The target was bS16, a protein of the small subunit of the bacterial ribosome. Its site combined one face of a helix with neighboring strands and loops, mixing hydrophobic patches with polar and positively charged side chains.

Target sequence: MAVKIRLKRMGAKKSPFYRIVVADSRSPRDGRFIETVGTYNPVAKPAEVKIDEELALKWLQTGAKPSDTVRNLFSSQGIMEKFHNAKQGK

Starting nanobody (VHH) sequence: QVQLQESGGGLVQAGGSLRLSCAASGYSIEDWLNGWYRQAPGKEREFVAAIMPGDLLLYADSVKGRFTISRDNAKNTVYLQMNSLKPEDTAVYYCAAIDIDDEDKKYWGQGTQVTVSS

Structure prediction before any mutation:
């Protein structure tokens, strides 16, 4: 069973809001997801990204695959560096 | 239909600069992820930079501090300013457009060659 981490749109048409969600890779985009690890609010000024770092690291360590966008968001927050360091015994 | 056309590639000496442009049509660039990927010979295509709704900017670690992504919404055009270029930046650079709610579909331009000589 493959688990992925992706963005899911939640907000209204003119007021978009995204959740960073963990989902089974076989699940439909609008279907069931396992849990939320963060949010992205593009209409905030400045745009706001909030990630539960500990929860994101937990899922990465179990083999969850972030989408390209989520991986880059995690990288901007230092999460991917911490994940790679942990895998190499740091 | 989504169409992307890159321009601005070329040959430049190490330490030099180039500015890439991506003219987009078929969607509004302020509502999607617009970005740049690159592919060197014999390597897989890799992420370089993106601008997301709300002007959230993302960069690969290898280009942070050297590359700047920007956009002009009136011209529906995305730019990549590349400074302090290194031979390892040599690649075909692709403009990309992604509906971030449907990342399985990425739209690509034809690519523009950037060559950095030592």
């Amino acid at each position: 069973m493959a688990v992925k981490i992706r963005l899911k749109r939640m907000g209204a048409k003119k007021s978009p809001f995204y959740r960073i969600v963990v989902a089974d890779s076989r699940s439909p985009r609008d279907g069931r997801f396992i849990e939320t690890v963060g949010t992205y609010n593009p209409v905030a000024k400045p745009a706001e990204v909030k990630i539960d770092e500990e929860l994101a690291l937990k899922w990465l360590q179990t083999g969850a695959k972030p989408s390209d966008t989520v991986r880059n968001l995690f990288s901007s927050q230092g999460i991917m560096e911490k994940f790679h360091n942990a895998k190499q015994g740091k | 239909q989504v169409q992307l056309q890159e321009s601005g590639g070329g040959l430049v000496q190490a330490g030099g600069s180039l500015r890439l442009s991506c003219a987009a049509s078929g969607y509004s660039i302020e509502d999607w992820l617009n970005g740049w990927y690159r592919q060197a010979p014999g390597k897989e295509r890799e992420f370089v930079a993106a601008i997301m709704p709300g002007d959230l900017l993302l960069y690969a670690d290898s280009v942070k501090g050297r590359f700047t992504i920007s956009r002009d919404n009136a011209k529906n055009t995305v730019y990549l300013q590349m400074n302090s270029l290194k031979p390892e930046d040599t690649a075909v650079y692709y403009c990309a457009a992604i509906d971030i709610d449907d990342e399985d579909k990425k739209y690509w331009g034809q690519g523009t060659q950037v060559t950095v000589s030592s």

Residues are numbered sequentially along each chain, without an antibody numbering scheme. All structures, and all judgments of whether a change helped, hurt or preserved binding, were computed rather than measured.

In the starting design, which served as the first lead, CDR1 and framework residues met the target helix at D68, T69 and N72. CDR2 lay between that helix and target Y40, while an acidic CDR3 reached target L7, R9, Y18, R29 and S67.

The first variant replaced L with T at position 33, in CDR1, and predicted binding was essentially unchanged. Leucine had rested against target T69, whereas the smaller threonine only grazed target N72. The leucine contact seemed dispensable, and the starting design remained the current lead.

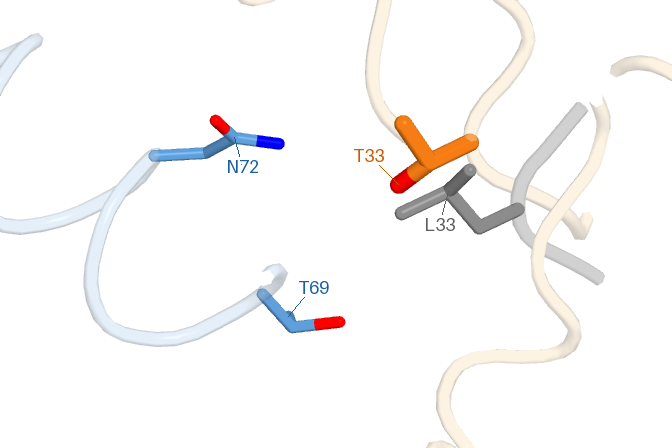
L to T at position 33, with the old side chain gray, the new one orange, and target T69 and N72 blue. Here and below, any dashes link polar atoms that lie close in one sampled model; some don't hold up in repeat predictions, and the text doesn't count them.

Changing D to Y at position 101 and D to W at position 104, both in CDR3, was predicted to impair binding severely. Binder D101 had hydrogen-bonded to the backbone of target R9, and D104 had formed a salt bridge with target R29. The variant could not be placed reliably, leaving its contacts unknown, and was dropped. Bulky rings may have fitted this basic patch poorly.

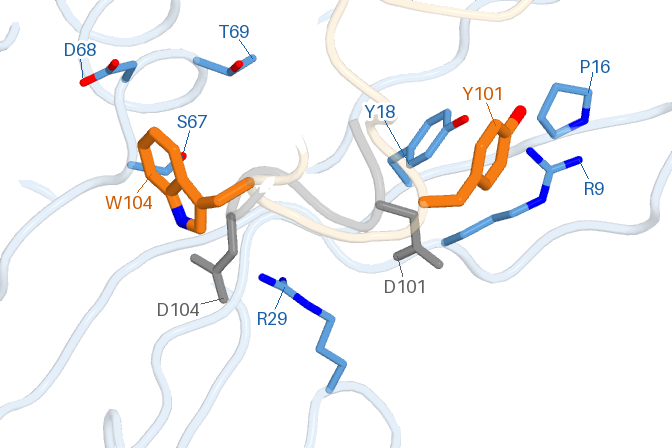
D to Y at position 101 and D to W at position 104, laid onto the earlier design's pose near target R9, Y18 and R29.

With M to I at position 52 in CDR2 and I to L at position 100 in CDR3, the modelled interface improved. Methionine had touched target Y40 and T69; isoleucine lay along the helix at T69, N72 and L73. Binder L100 retained target L7 and Y18 and added T69. A closer hydrophobic fit was plausible, though neither replacement could be credited separately. Both entered the current lead.

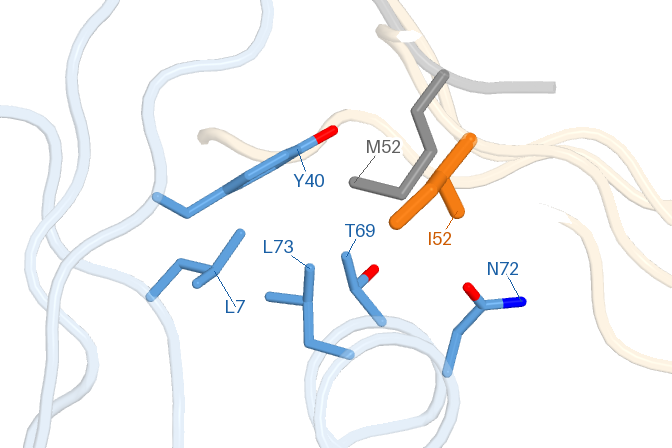
M to I at position 52, near target Y40, T69, N72 and L73.

Pairing L to Y at position 58 in CDR2 with E to D at position 103 in CDR3 was computed to be unfavorable, and neither was kept. Tyrosine preserved leucine's contact with target N72 but lost S75. Binder E103 had hydrogen-bonded to the target's L7 backbone, S67 and T69. The shorter aspartate missed T69, although it gained a salt bridge to target R29. Either replacement could have been responsible.

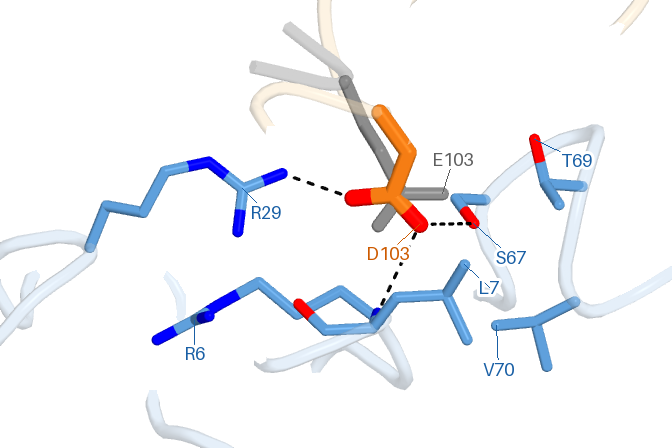
E to D at position 103, near target L7, R29, S67 and T69.

When E to S at position 103 was tried alone, the modelled interface deteriorated sharply. Serine merely brushed target R6, R29, S67 and T69, making none of glutamate's hydrogen bonds, and the bond from binder Y37 to target D68 also disappeared. A small polar side chain apparently could not bridge the target's strand and helix.

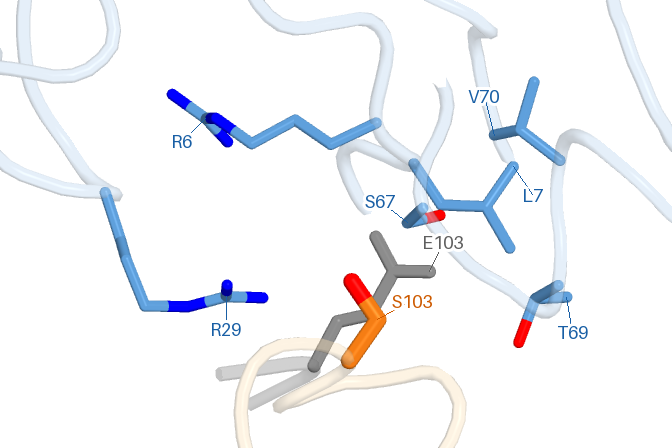
E to S at position 103, with target R6, L7, S67 and T69.

A variant combining D to W at position 101 with E to L at position 103 was computed to be strongly unfavorable. Tryptophan exchanged a salt bridge to target R9 for a backbone hydrogen bond and broad contact extending to target K13, P16 and Y18. Leucine, whose side chain cannot hydrogen-bond, touched only target R29. Given the serine result, losing glutamate was the likelier cause.

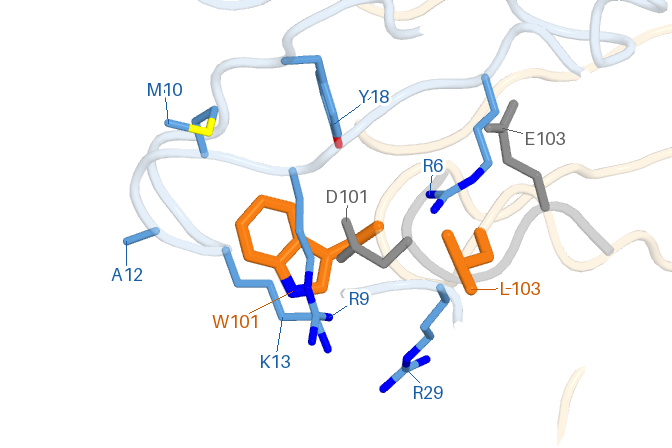
D to W at position 101 and E to L at position 103, near target R9, K13, Y18 and R29.

Replacing E with H at position 103 was predicted to impair binding greatly. Histidine leaned against target R6 and reproduced none of the bonds to target L7, S67 or T69. Hydrogen-bonding ability alone seemed insufficient without glutamate's reach and charge, and the current lead kept E103.

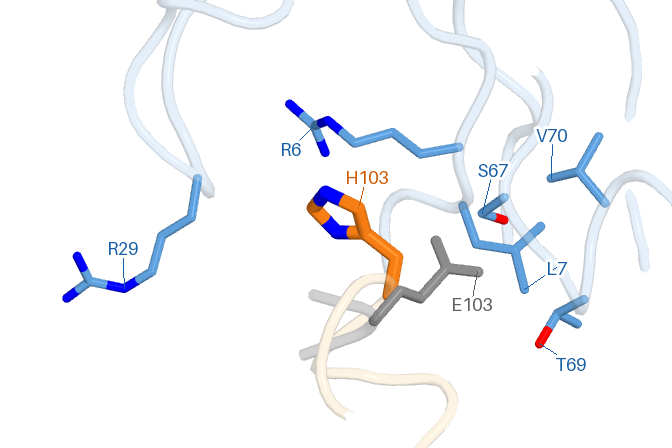
E to H at position 103, beside target R6, L7, S67 and T69.

After I to R at position 52, the modelled interface deteriorated. Arginine hydrogen-bonded to target N72 and still touched L73, but left T69. Elsewhere, binder Y37 and D102 lost their polar links to target D68 and R29, respectively. A long, charged side chain may have unsettled the fit against the helix, and isoleucine stayed.

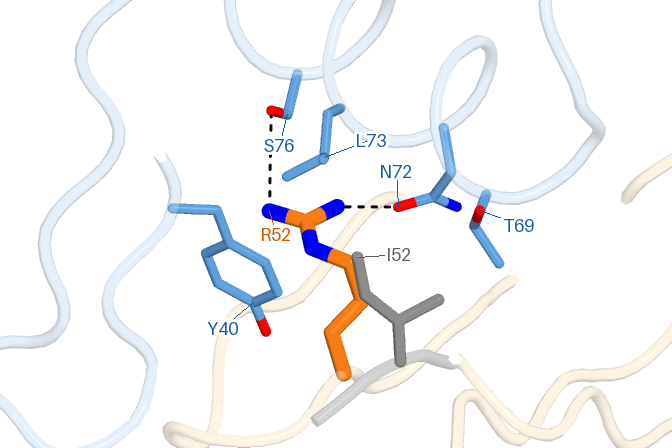
I to R at position 52, facing target T69, N72 and L73.

The replacement of D with G at position 101 was computed to be roughly neutral and was not adopted. The salt bridge to target R9 vanished, leaving only glancing contact, so it apparently contributed little overall. Binder I52 also lost target T69 here, a caution against blaming that loss in other variants.

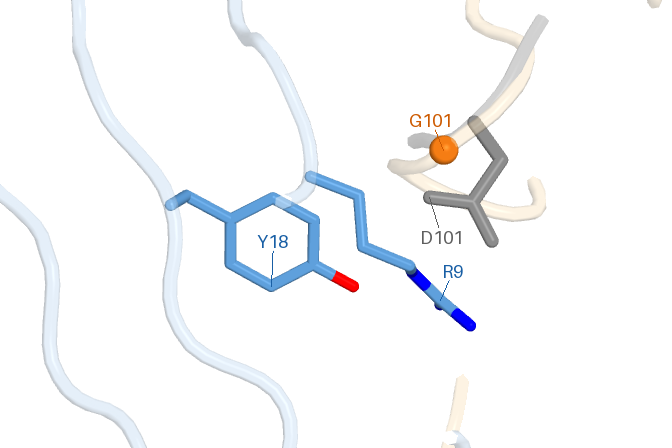
D to G at position 101, with target R9 and Y18.

Changing L to M at position 100 was predicted to impair binding. Methionine retained target L7, Y18 and T69 and even added Y40, while binder I52 lost T69. These contacts did not readily explain the result; the more flexible chain may have been costlier to hold in place. Leucine was retained.

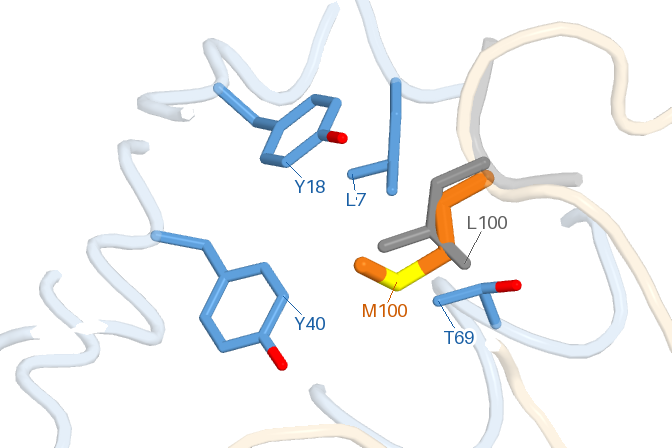
L to M at position 100, among target L7, Y18, Y40 and T69.

With D to Y at position 102, in CDR3, predicted binding held steady. Aspartate's salt bridge to target R29 gave way to a faint touch from the ring, suggesting another dispensable charge pair. The current lead was unchanged.

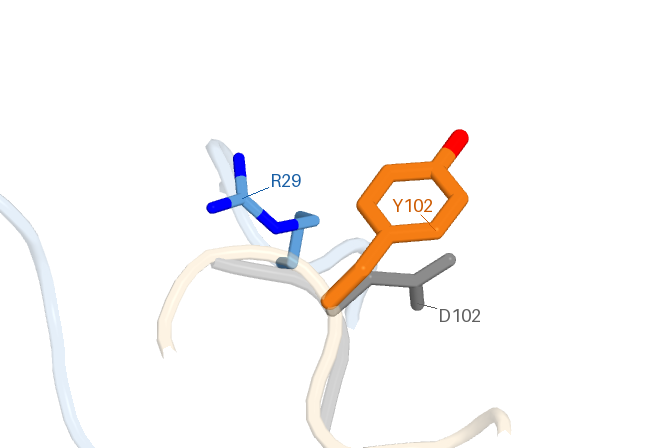
D to Y at position 102, next to target R29.

Replacing L with Y at position 33 was predicted to improve binding, and this variant became the current lead. Tyrosine lay against target D68 and T69, just as leucine had, so its partners alone did not explain the gain. Since threonine had been neutral, the broad ring may have covered the helix in a way neither smaller residue could.

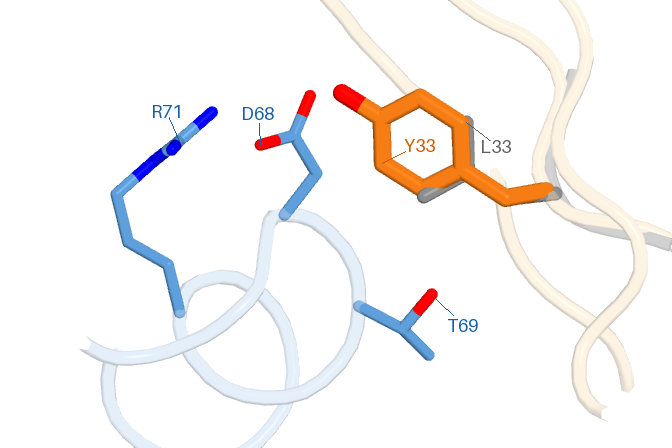
L to Y at position 33, near target D68, T69 and R71.

The change from L to S at position 100 was computed to be unfavorable and was discarded. Serine kept target Y18 but lost L7 and T69, and binder E103 lost its hydrogen bond to T69. Together with the methionine result, this suggested that the patch preferred a branched hydrophobic side chain.

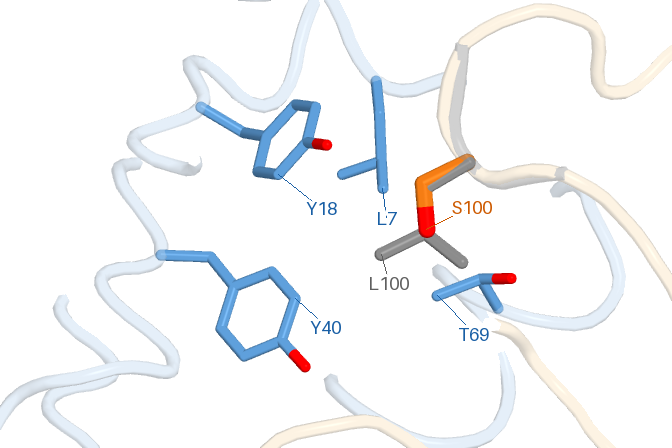
L to S at position 100, with target L7, Y18 and T69.

On changing L to F at position 58, the modelled interface improved. Leucine had touched target R71, N72 and S75, while phenylalanine covered N72, L73 and S76. Binder Y33 gained a hydrogen bond to target N72, framework F47 settled against the same residue, and I52 shifted from target N72 and L73 to Y40. The ring plausibly seated the nanobody more snugly on the helix, and F58 joined the current lead.

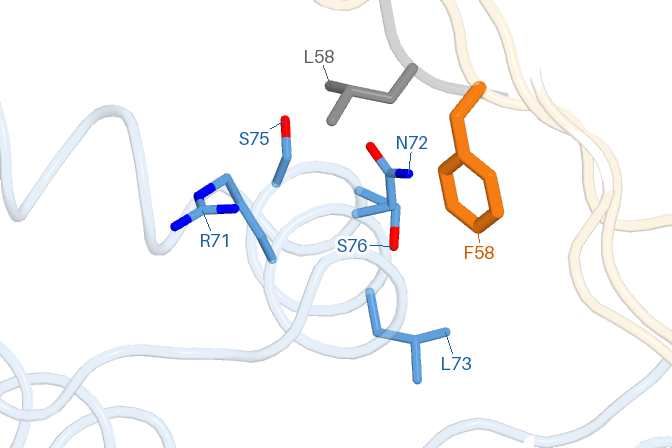
L to F at position 58, along target R71, N72, L73, S75 and S76.

Replacing D with S at position 102 made little difference to predicted binding and was not carried forward. Serine gave up the salt bridge to target R29 and found no lasting partner. As with tyrosine, the negative charge here appeared optional.

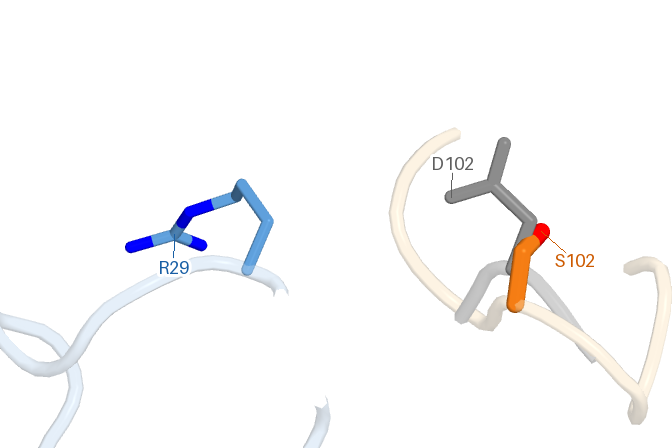
D to S at position 102, near target R29.

Together, L to F at position 56 and F to M at position 58, both in CDR2, were predicted to impair binding. Binder F56 kept target Y40 and A47 and added V49 and S76. M58 returned to the target residues leucine had touched, R71, N72 and S75, and binder Y33 and F47 lost their hold on N72. Removing the ring at 58 was a likely cause, though the replacements were not separated. Neither was kept.

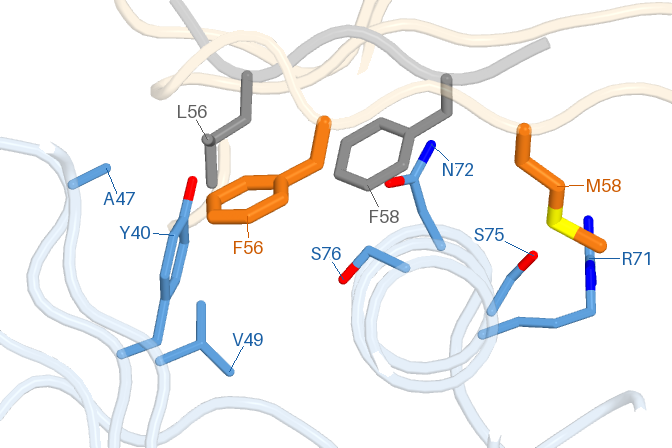
L to F at position 56 and F to M at position 58, near target Y40, V49, N72 and S76.

The best design overall carried L to Y at position 33, M to I at position 52, L to F at position 58 and I to L at position 100. It was predicted to bind far better than the start, with a confidently modelled interface.

Final sequence: QVQLQESGGGLVQAGGSLRLSCAASGYSIEDWYNGWYRQAPGKEREFVAAIIPGDLLFYADSVKGRFTISRDNAKNTVYLQMNSLKPEDTAVYYCAAIDLDDEDKKYWGQGTQVTVSS

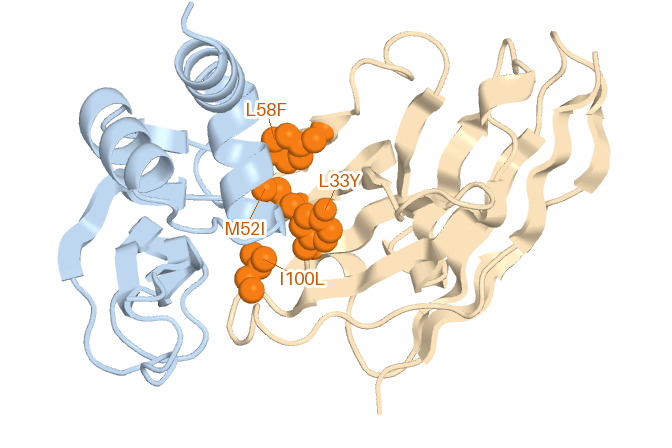
The whole final complex, with the target pale blue, the binder pale orange, and side chains differing from the start as orange spheres.

The predictions favored a binder with glutamate at position 103, linking the target's L7 backbone to S67 and T69. Around it they favored aromatic side chains on the target helix, tyrosine at 33 and phenylalanine at 58, and branched hydrophobic ones at 52 and 100, facing target Y40, T69, L7 and Y18. The salt bridges from binder positions 101 and 102 were individually expendable. The changes to avoid, by these predictions, were replacing E103, placing arginine at 52, using methionine or serine at 100, introducing large rings at 101 and 104 together, and pairing phenylalanine at 56 with methionine at 58.